Scientist: This site mixes greasy side chains with polar and charged ones, so a binder must cover the former without stranding the latter away from water. The target is a DUF4283 domain-containing protein from Buddleja alternifolia, possibly just one domain of it, and the binder is an antibody Fv.

Target: MRVLKSNPDFDPKDESPILPIWIKVLGLKPYWFHRQFLFHVASLIGKPLKLDEATTEIANPVMARICVEINILERLQQEIPVQVGDKICTLKIQYEGIS

Starting design: VH: QVQLVQSGAEVKKPGASVKVSCKASGYTFTDSGISWVRQAPGQGLEWMGVIYDEDDTSYAQKLQGRVTMTTDTSTSTAYMELRSLRSDDTAVYYCARALPVLFDVWGQGTTVTVSS VL: DIQMTQSPSSLSASVGDRVTITCRASEDIIKYLSWYQQKPGKAPKLLIYAASKLQTGVPSRFSGSGSGTDFTLTISSLQPEDFATYYCQQLYRKSTFGQGTKLEIK

Predicted starting complex, target first:
Amino acid sequence: MRVLKSNPDFDPKDESPILPIWIKVLGLKPYWFHRQFLFHVASLIGKPLKLDEATTEIANPVMARICVEINILERLQQEIPVQVGDKICTLKIQYEGIS
Amino acid sequence: QVQLVQSGAEVKKPGASVKVSCKASGYTFTDSGISWVRQAPGQGLEWMGVIYDEDDTSYAQKLQGRVTMTTDTSTSTAYMELRSLRSDDTAVYYCARALPVLFDVWGQGTTVTVSS
Amino acid sequence: DIQMTQSPSSLSASVGDRVTITCRASEDIIKYLSWYQQKPGKAPKLLIYAASKLQTGVPSRFSGSGSGTDFTLTISSLQPEDFATYYCQQLYRKSTFGQGTKLEIK
């Protein structure tokens, strides 16, 4: 995984701004804790690539870690509201290696 | 390989009820919802509701009180029941696999005709 | 309920034309917008989801853009098999569809 920090030499013409970034998705319901649901939710952020092995652990069913291909020059979403039946569940998104 | 197969065409009289089935195969049934969408002759698509499970079901406001959606996980089958039928309920009724951002697999449709 | 308004309601175009269909939501739906193609007597087929993501198996001449309230489906070079009716759908709240755009080939 490539982590971008503040870099005065960064030039979009020399490097693609589209990078694989690990994200943490918090606030999941238990039945959402599977690859298909997680990947389609992550598609609101970028192109999902893979799940972290720890995401399959039952001990943390409210958090998933997903590698997503993201354009880092675009505004990064911090929350994703999901309509579930008549309720709205707001998922929190944390981007690893980006402040 | 992911497939939704619906029950056959129905002819009903006004005031009756209809229950359409939608049998899923090729995926883990409980991993997604089933949404129901209808289309009257010559008209557009009308969302009727979605069921993820017993506790996470939502219906279109205009159908609230007349529609019930259920699932049977042991048979991977979803059901949509529409009560107190009127002639303007004549439509093709579709089921679709539902996720938060898409309906990716659709059943073949079930024609329901309501006539006196 | 969130109303989805498509423009135009119908459209005639020639093979090779660039076709643009728009969809406007009555309130901010972020990127919870999908596009479907429907041919007569068939179920709808998913083209675009999350405003801009191309569904597997859909030709790259189809593209989607927009966020918030204004969304666009574009066919960059119209083909004879693209004769169909196109629907947008919001999935932000209780779902609703646009009224449809009938695309006819000249």
């Amino acid at each position: 995984m490539r982590v971008l920090k503040s870099n005065p030499d960064f030039d979009p013409k020399d490097e693609s701004p589209i990078l694989p970034i690990w994200i943490k998705v918090l606030g999941l319901k238990p039945y959402w804790f599977h690859r298909q649901f997680l990947f389609h939710v992550a598609s609101l952020i970028g192109k999902p690539l893979k799940l972290d092995e720890a995401t399959t652990e039952i001990a943390n069913p409210v958090m998933a870690r997903i590698c997503v291909e993201i354009n880092i020059l675009e505004r990064l979403q911090q929350e994703i509201p999901v309509q579930v039946g008549d309720k709205i569940c707001t998922l929190k998104i944390q981007y690893e290696g980006i402040s | 390989q992911v497939q939704l197969v619906q029950s056959g065409a129905e002819v009903k009289k006004p005031g009756a009820s209809v229950k359409v089935s939608c049998k899923a195969s090729g995926y883990t049934f409980t991993d997604s919802g089933i949404s129901w969408v209808r289309q009257a002759p010559g008209q557009g698509l009308e969302w009727m509701g979605v069921i993820y499970d017993e506790d996470d079901t939502s219906y279109a406001q205009k159908l609230q009180g007349r529609v019930t959606m259920t699932t049977d996980t042991s048979t991977s089958t979803a059901y949509m029941e529409l009560r107190s039928l009127r002639s303007d309920d004549t439509a093709v009724y579709y089921c679709a696999r539902a996720l938060p951002v898409l309906f990716d697999v659709w059943g073949q449709g079930t024609t329901v005709t309501v006539s006196s | 309920d969130i109303q989805m308004t498509q423009s135009p309601s119908s459209l005639s175009a020639s093979v090779g034309d660039r076709v643009t269909i728009t969809c406007r939501a009555s309130e901010d739906i972020i990127k919870y917008l999908s596009w479907y193609q429907q041919k007569p007597g068939k179920a709808p087929k998913l083209l675009i989801y999350a405003a801009s993501k191309l569904q597997t198996g859909v030709p790259s001449r189809f593209s989607g853009s927009g966020s918030g309230t204004d969304f666009t489906l574009t066919i960059s070079s119209l083909q004879p098999e693209d004769f169909a009716t196109y629907y947008c759908q919001q999935l932000y709240r209780k779902s609703t569809f646009g009224q449809g755009t009938k695309l006819e080939i000249k």

Colleague: Every structure and outcome here is predicted, and none is measured. H: and L: mark the binder's heavy and light chains, while unprefixed residues belong to the target. Numbering is sequential along each chain. Each candidate is compared with the reference, the best design so far.

Scientist: What happens with glycine in place of H:Ser58? This CDR-H2 serine rests against Gly85 and hydrogen-bonds to Asp86.

Colleague: The candidate scores above the starting design and becomes the reference. Glycine hardly reaches either residue, but H:Thr57 gains a backbone-to-backbone hydrogen bond with Asp86, and H:Asp55 a backbone hydrogen bond to Lys87. Removing the side chain probably lets the loop settle closer.

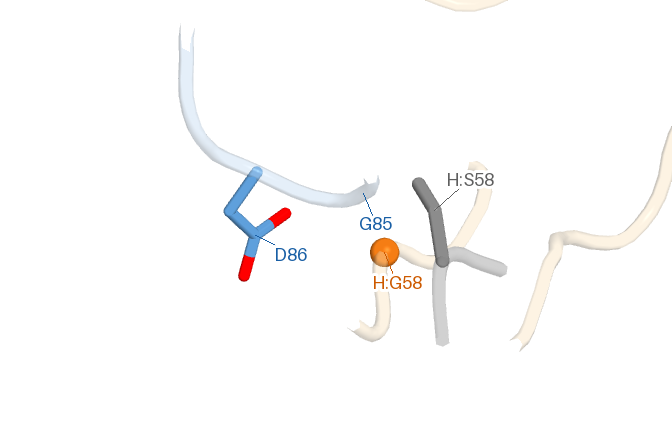
Glycine in place of H:Ser58 near Gly85 and Asp86, with the old side chain gray, the new residue orange and target residues blue. Throughout, dashed lines are the polar contacts of just the one model drawn; a bond that most other predictions lack is treated as absent in the text.

Scientist: In CDR-H3, H:Leu99 now touches Gln36 and His40 on a target helix. What about phenylalanine in its place?

Colleague: That scores above the reference and is carried forward. The ring keeps both contacts and reaches Phe37, while H:Asp56 gains packing against Lys29. Broader coverage of the helix may outweigh the loss of H:Pro100's contact with Val41 and H:Asp104's hydrogen bond to Gln36.

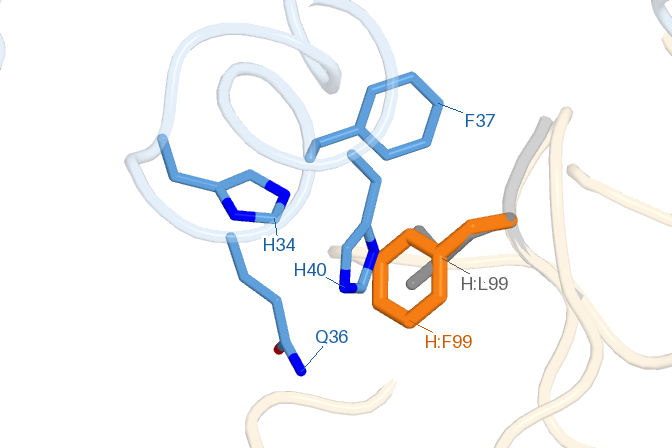
Phenylalanine in place of H:Leu99, with His34, Gln36, Phe37 and His40.

Scientist: And arginine in place of L:Tyr92, the CDR-L3 residue lying against Pro81?

Colleague: It scores below the reference, so tyrosine stays. Arginine also touches Pro81, but a flexible chain may fit proline less snugly than a flat ring does.

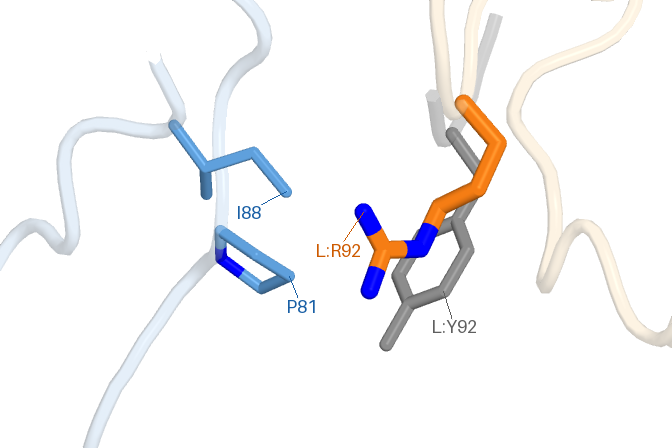
Arginine in place of L:Tyr92, beside Pro81 and Ile88.

Scientist: L:Ile30, in CDR-L1, only grazes Gln77. How does phenylalanine do in its place?

Colleague: About level with the reference, which is unchanged. The ring finds no stable contact, so its extra surface apparently goes unused.

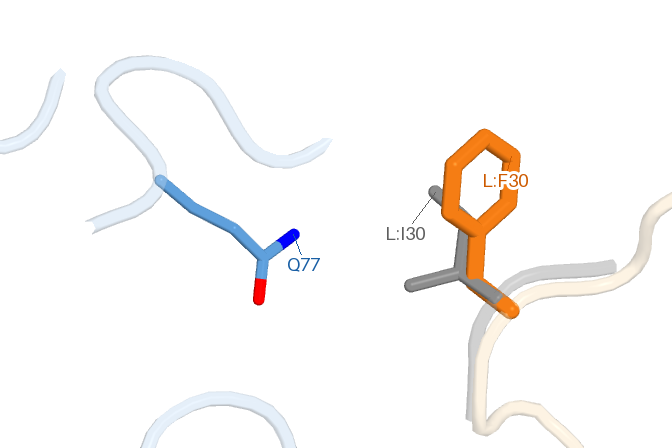
Phenylalanine in place of L:Ile30, shown with Gln77.

Scientist: Consider leucine in place of H:Phe99, with serines in place of L:Arg93 and L:Lys94. The phenylalanine covers Gln36, Phe37 and His40, the arginine touches Ile88, and the lysine forms a salt bridge with Asp86.

Colleague: This candidate scores far below the reference and is dropped. Its placement on the target is too uncertain to describe contacts. Giving up packing and a charge pair together may remove too much support, though no single edit can take the blame.

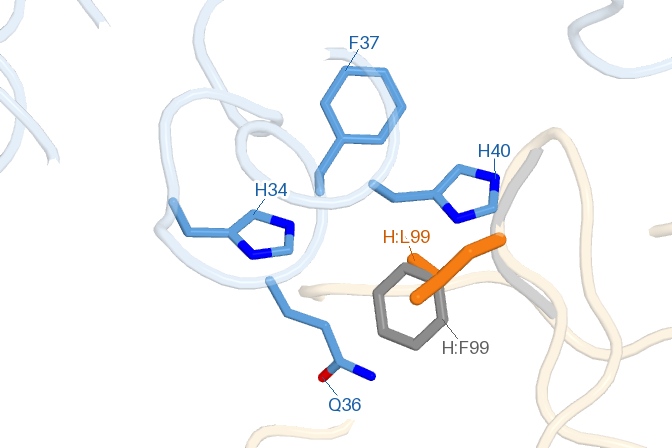
Leucine in place of H:Phe99, with His34, Gln36, Phe37 and His40.

Scientist: What does glycine in place of L:Tyr92 do, where the ring meets Pro81?

Colleague: It scores far below the reference, and tyrosine remains. Glycine merely brushes Gln83, although L:Ile30 picks up contact with Pro81. Lost packing and a looser loop are both plausible costs.

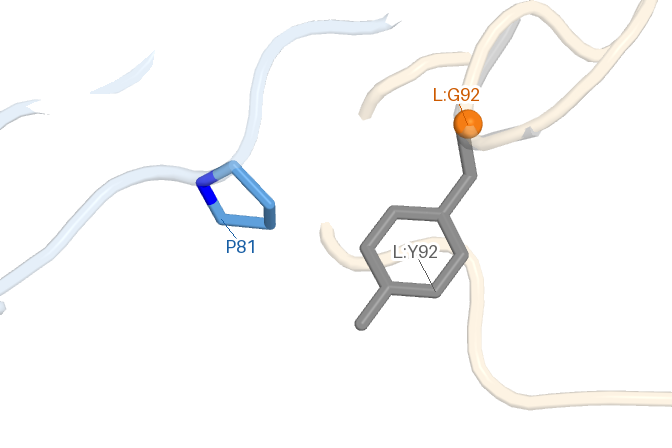
Glycine in place of L:Tyr92, shown with Pro81.

Scientist: In CDR-L2, L:Lys53 leans on Ser43. Suppose serine takes its place?

Colleague: The result is roughly a tie, and lysine is retained. Serine scarcely reaches Ser43, and H:Asp56 loses its packing against Lys29, suggesting that neither contact contributes much here.

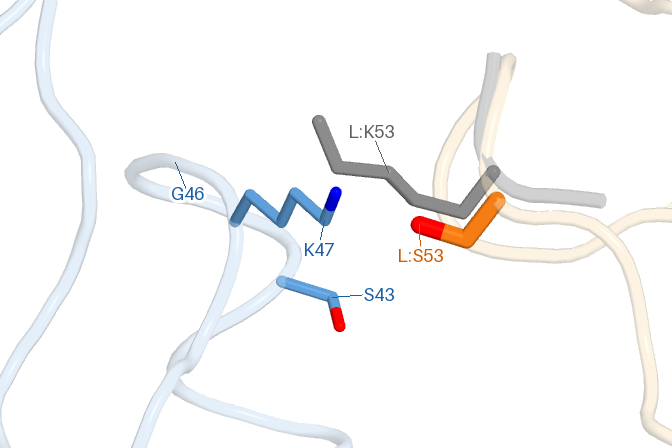
Serine in place of L:Lys53, near Ser43, Gly46 and Lys47.

Scientist: How about glutamate in place of H:Leu102, which sits against His40 from CDR-H3?

Colleague: Glutamate scores below the reference and is not kept. It still touches His40 and adds a hydrogen bond to it, but that bond may not repay the cost of stripping water from a carboxylate.

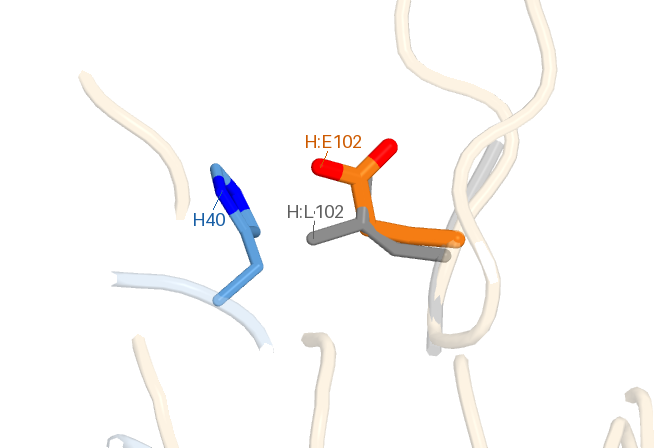
Glutamate in place of H:Leu102, beside His40.

Scientist: And phenylalanine in place of L:Tyr92, against Pro81?

Colleague: The reference holds, with this candidate scoring below it. The ring still meets Pro81, so the contacts don't explain the drop. Tyrosine's hydroxyl may suit a position partly exposed to water.

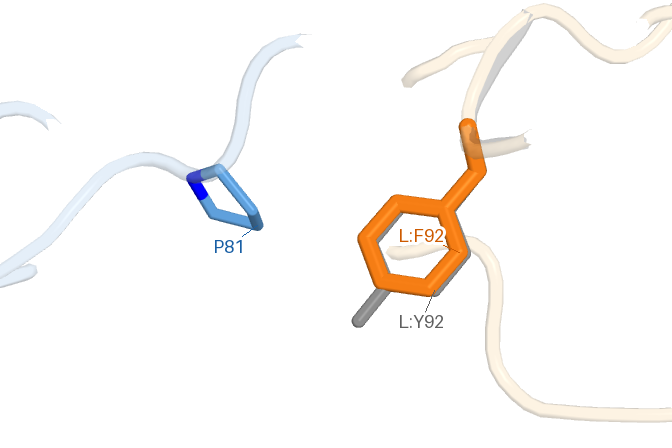
Phenylalanine in place of L:Tyr92, beside Pro81.

Scientist: H:Asp31, in CDR-H1, touches His34 and makes a backbone hydrogen bond to it. What comes of tyrosine in its place?

Colleague: It scores about even with the reference, so aspartate stays. Both interactions survive, suggesting that side-chain identity matters little. Elsewhere, H:Asp104 gains a hydrogen bond to Gln36 and H:Asp56 stops packing against Lys29.

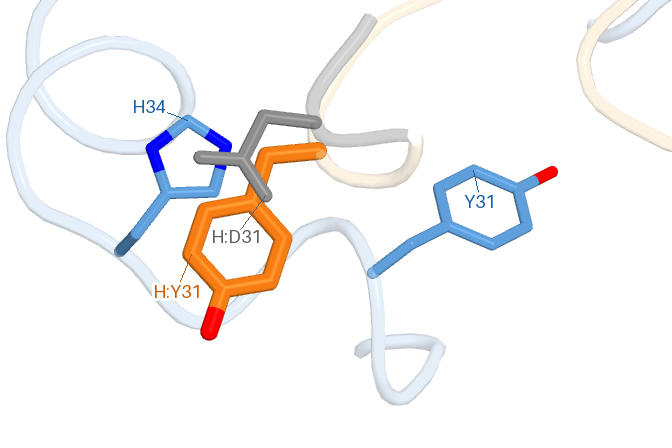
Tyrosine in place of H:Asp31, with the target's Tyr31 and His34.

Scientist: What about serine in place of L:Tyr49, a framework residue that now touches Ser43?

Colleague: That scores below the reference and is set aside. Serine hydrogen-bonds to His40, and the heavy chain gains contacts with Trp32, His34 and Gln36. However, H:Asp31 loses His34 and H:Asp56 its packing against Lys29. Removing the ring seems to shift the interface unfavorably.

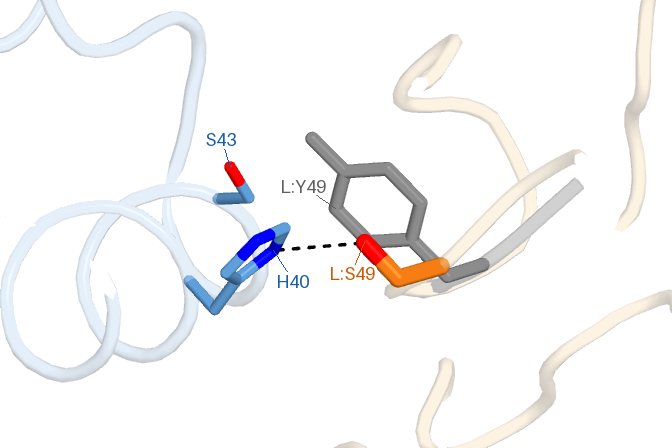
Serine in place of L:Tyr49, near His40 and Ser43.

Scientist: Consider isoleucine in place of H:Val101, phenylalanine in place of L:Ile30 and arginine in place of L:Tyr92. H:Val101 touches His40 and Leu44, L:Ile30 grazes Gln77, and L:Tyr92 covers Pro81.

Colleague: Together they score above the reference, and all three are carried forward. H:Ile101 and L:Arg92 keep their predecessors' partners, while L:Phe30 settles against Leu44 and Gln77. L:Lys53 gains a hydrogen bond to Gly46's backbone. Packing is lost between H:Phe99 and Phe37, L:Tyr49 and Ser43, and H:Asp56 and Lys29. Fuller burial of Leu44 may explain the gain. Neither light-chain edit helps alone, but isoleucine is untested by itself, so its effect cannot be separated from cooperation among the edits.

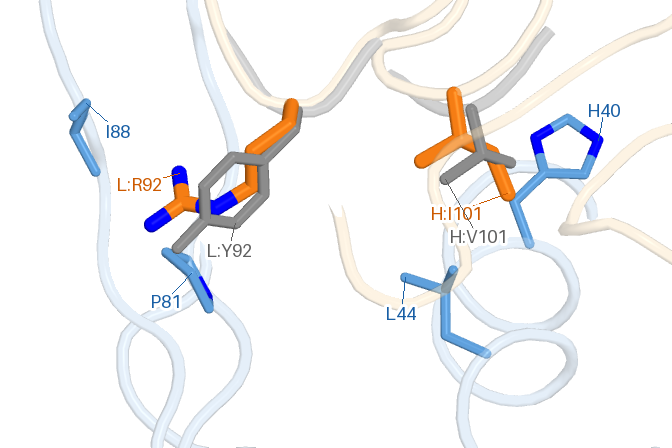
Isoleucine in place of H:Val101 and arginine in place of L:Tyr92, with His40, Leu44, Pro81 and Ile88.

Scientist: With L:Arg92 now against Pro81, how does phenylalanine fare in its place?

Colleague: It scores below the reference, so arginine remains. The ring touches Pro81 and L:Tyr49 regains Ser43, but L:Phe30 loses Leu44 and Gln77. The two loops may influence each other, and this position again seems to prefer a polar tip.

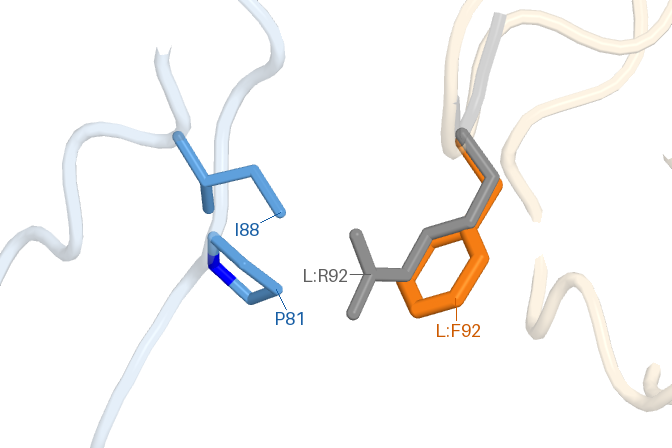
Phenylalanine in place of L:Arg92, beside Pro81 and Ile88.

Scientist: L:Ala50, in CDR-L2, sits against Ser43. What if methionine takes its place?

Colleague: The candidate scores far below the reference and is discarded. Methionine contacts Leu44, while L:Phe30 loses that residue and L:Lys53 loses its bond to Gly46. The heavy chain gains contacts with Lys29, Gln36 and Phe37, but the longer side chain probably crowds the light chain's fit.

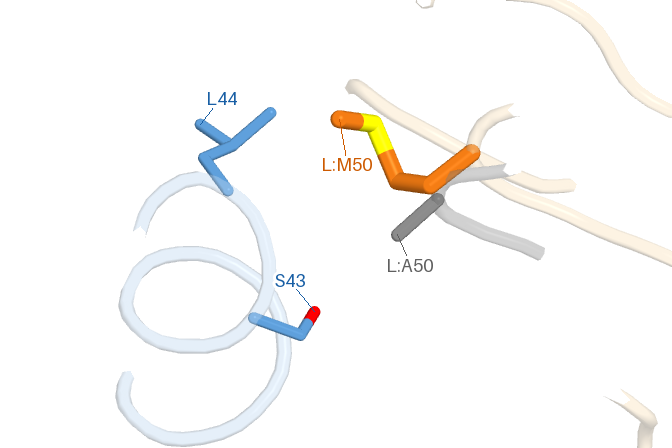
Methionine in place of L:Ala50, near Ser43 and Leu44.

Scientist: Take histidine in place of H:Asp31, glutamine in place of H:Tyr52 and leucine in place of L:Lys53. The aspartate engages His34, the tyrosine touches Val84, and the lysine meets Ser43 and Gly46.

Colleague: They score about level with the reference and are not adopted. Histidine preserves the His34 interactions, and glutamine touches the target's Tyr31 instead of Val84. Leucine keeps Ser43 without the Gly46 bond, and L:Ala50 loses Ser43. These positions may be tolerant, or their effects may cancel.

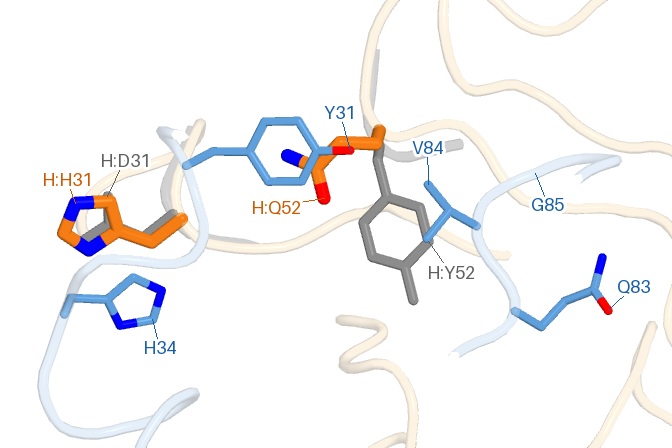
Histidine in place of H:Asp31 and glutamine in place of H:Tyr52, with the target's Tyr31, His34 and Val84.

Scientist: Which design is best overall?

Colleague: The one carrying H:Gly58, H:Phe99, H:Ile101, L:Phe30 and L:Arg92. It scores far above the start, with a confidently predicted interface.

Final design: VH: QVQLVQSGAEVKKPGASVKVSCKASGYTFTDSGISWVRQAPGQGLEWMGVIYDEDDTGYAQKLQGRVTMTTDTSTSTAYMELRSLRSDDTAVYYCARAFPILFDVWGQGTTVTVSS VL: DIQMTQSPSSLSASVGDRVTITCRASEDIFKYLSWYQQKPGKAPKLLIYAASKLQTGVPSRFSGSGSGTDFTLTISSLQPEDFATYYCQQLRRKSTFGQGTKLEIK

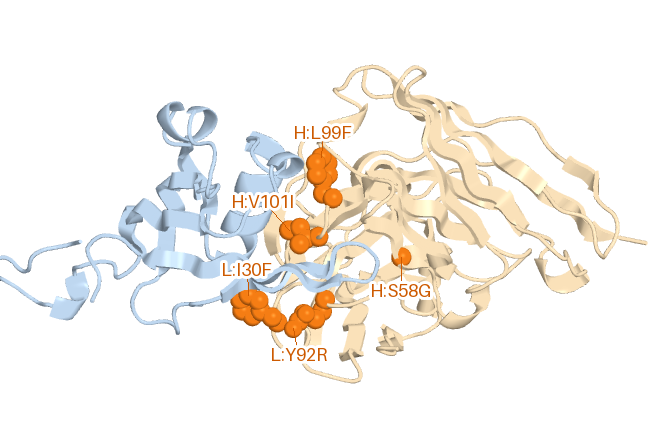
The final complex, with the target pale blue, the binder pale orange and side chains differing from the start as orange spheres.

Scientist: So what does this target want from a binder?

Colleague: The predictions favor a hydrophobic CDR-H3 over Phe37, His40 and Leu44: an aromatic ring at H:99, followed by proline, isoleucine and leucine. L:Tyr32 covers Leu44 and Pro81 and hydrogen-bonds to the proline's backbone, while L:Phe30 reaches Leu44 only in combination with other edits. L:92 appears to need a large side chain with a polar tip.

Around that core, they favor glycine at H:58, apparently allowing backbone pairing with Asp86. The best design also keeps salt bridges from H:Asp56 to Lys29 and from L:Lys94 to Asp86, though neither is tested alone. H:31 and L:53 look more forgiving.

They disfavor glutamate at H:102, methionine's bulk at L:50, serine at L:49, glycine or phenylalanine at L:92, and trimming H:99, L:93 and L:94 together. An added hydrogen bond to His40 does not make up for replacing the leucine or tyrosine beside this helix.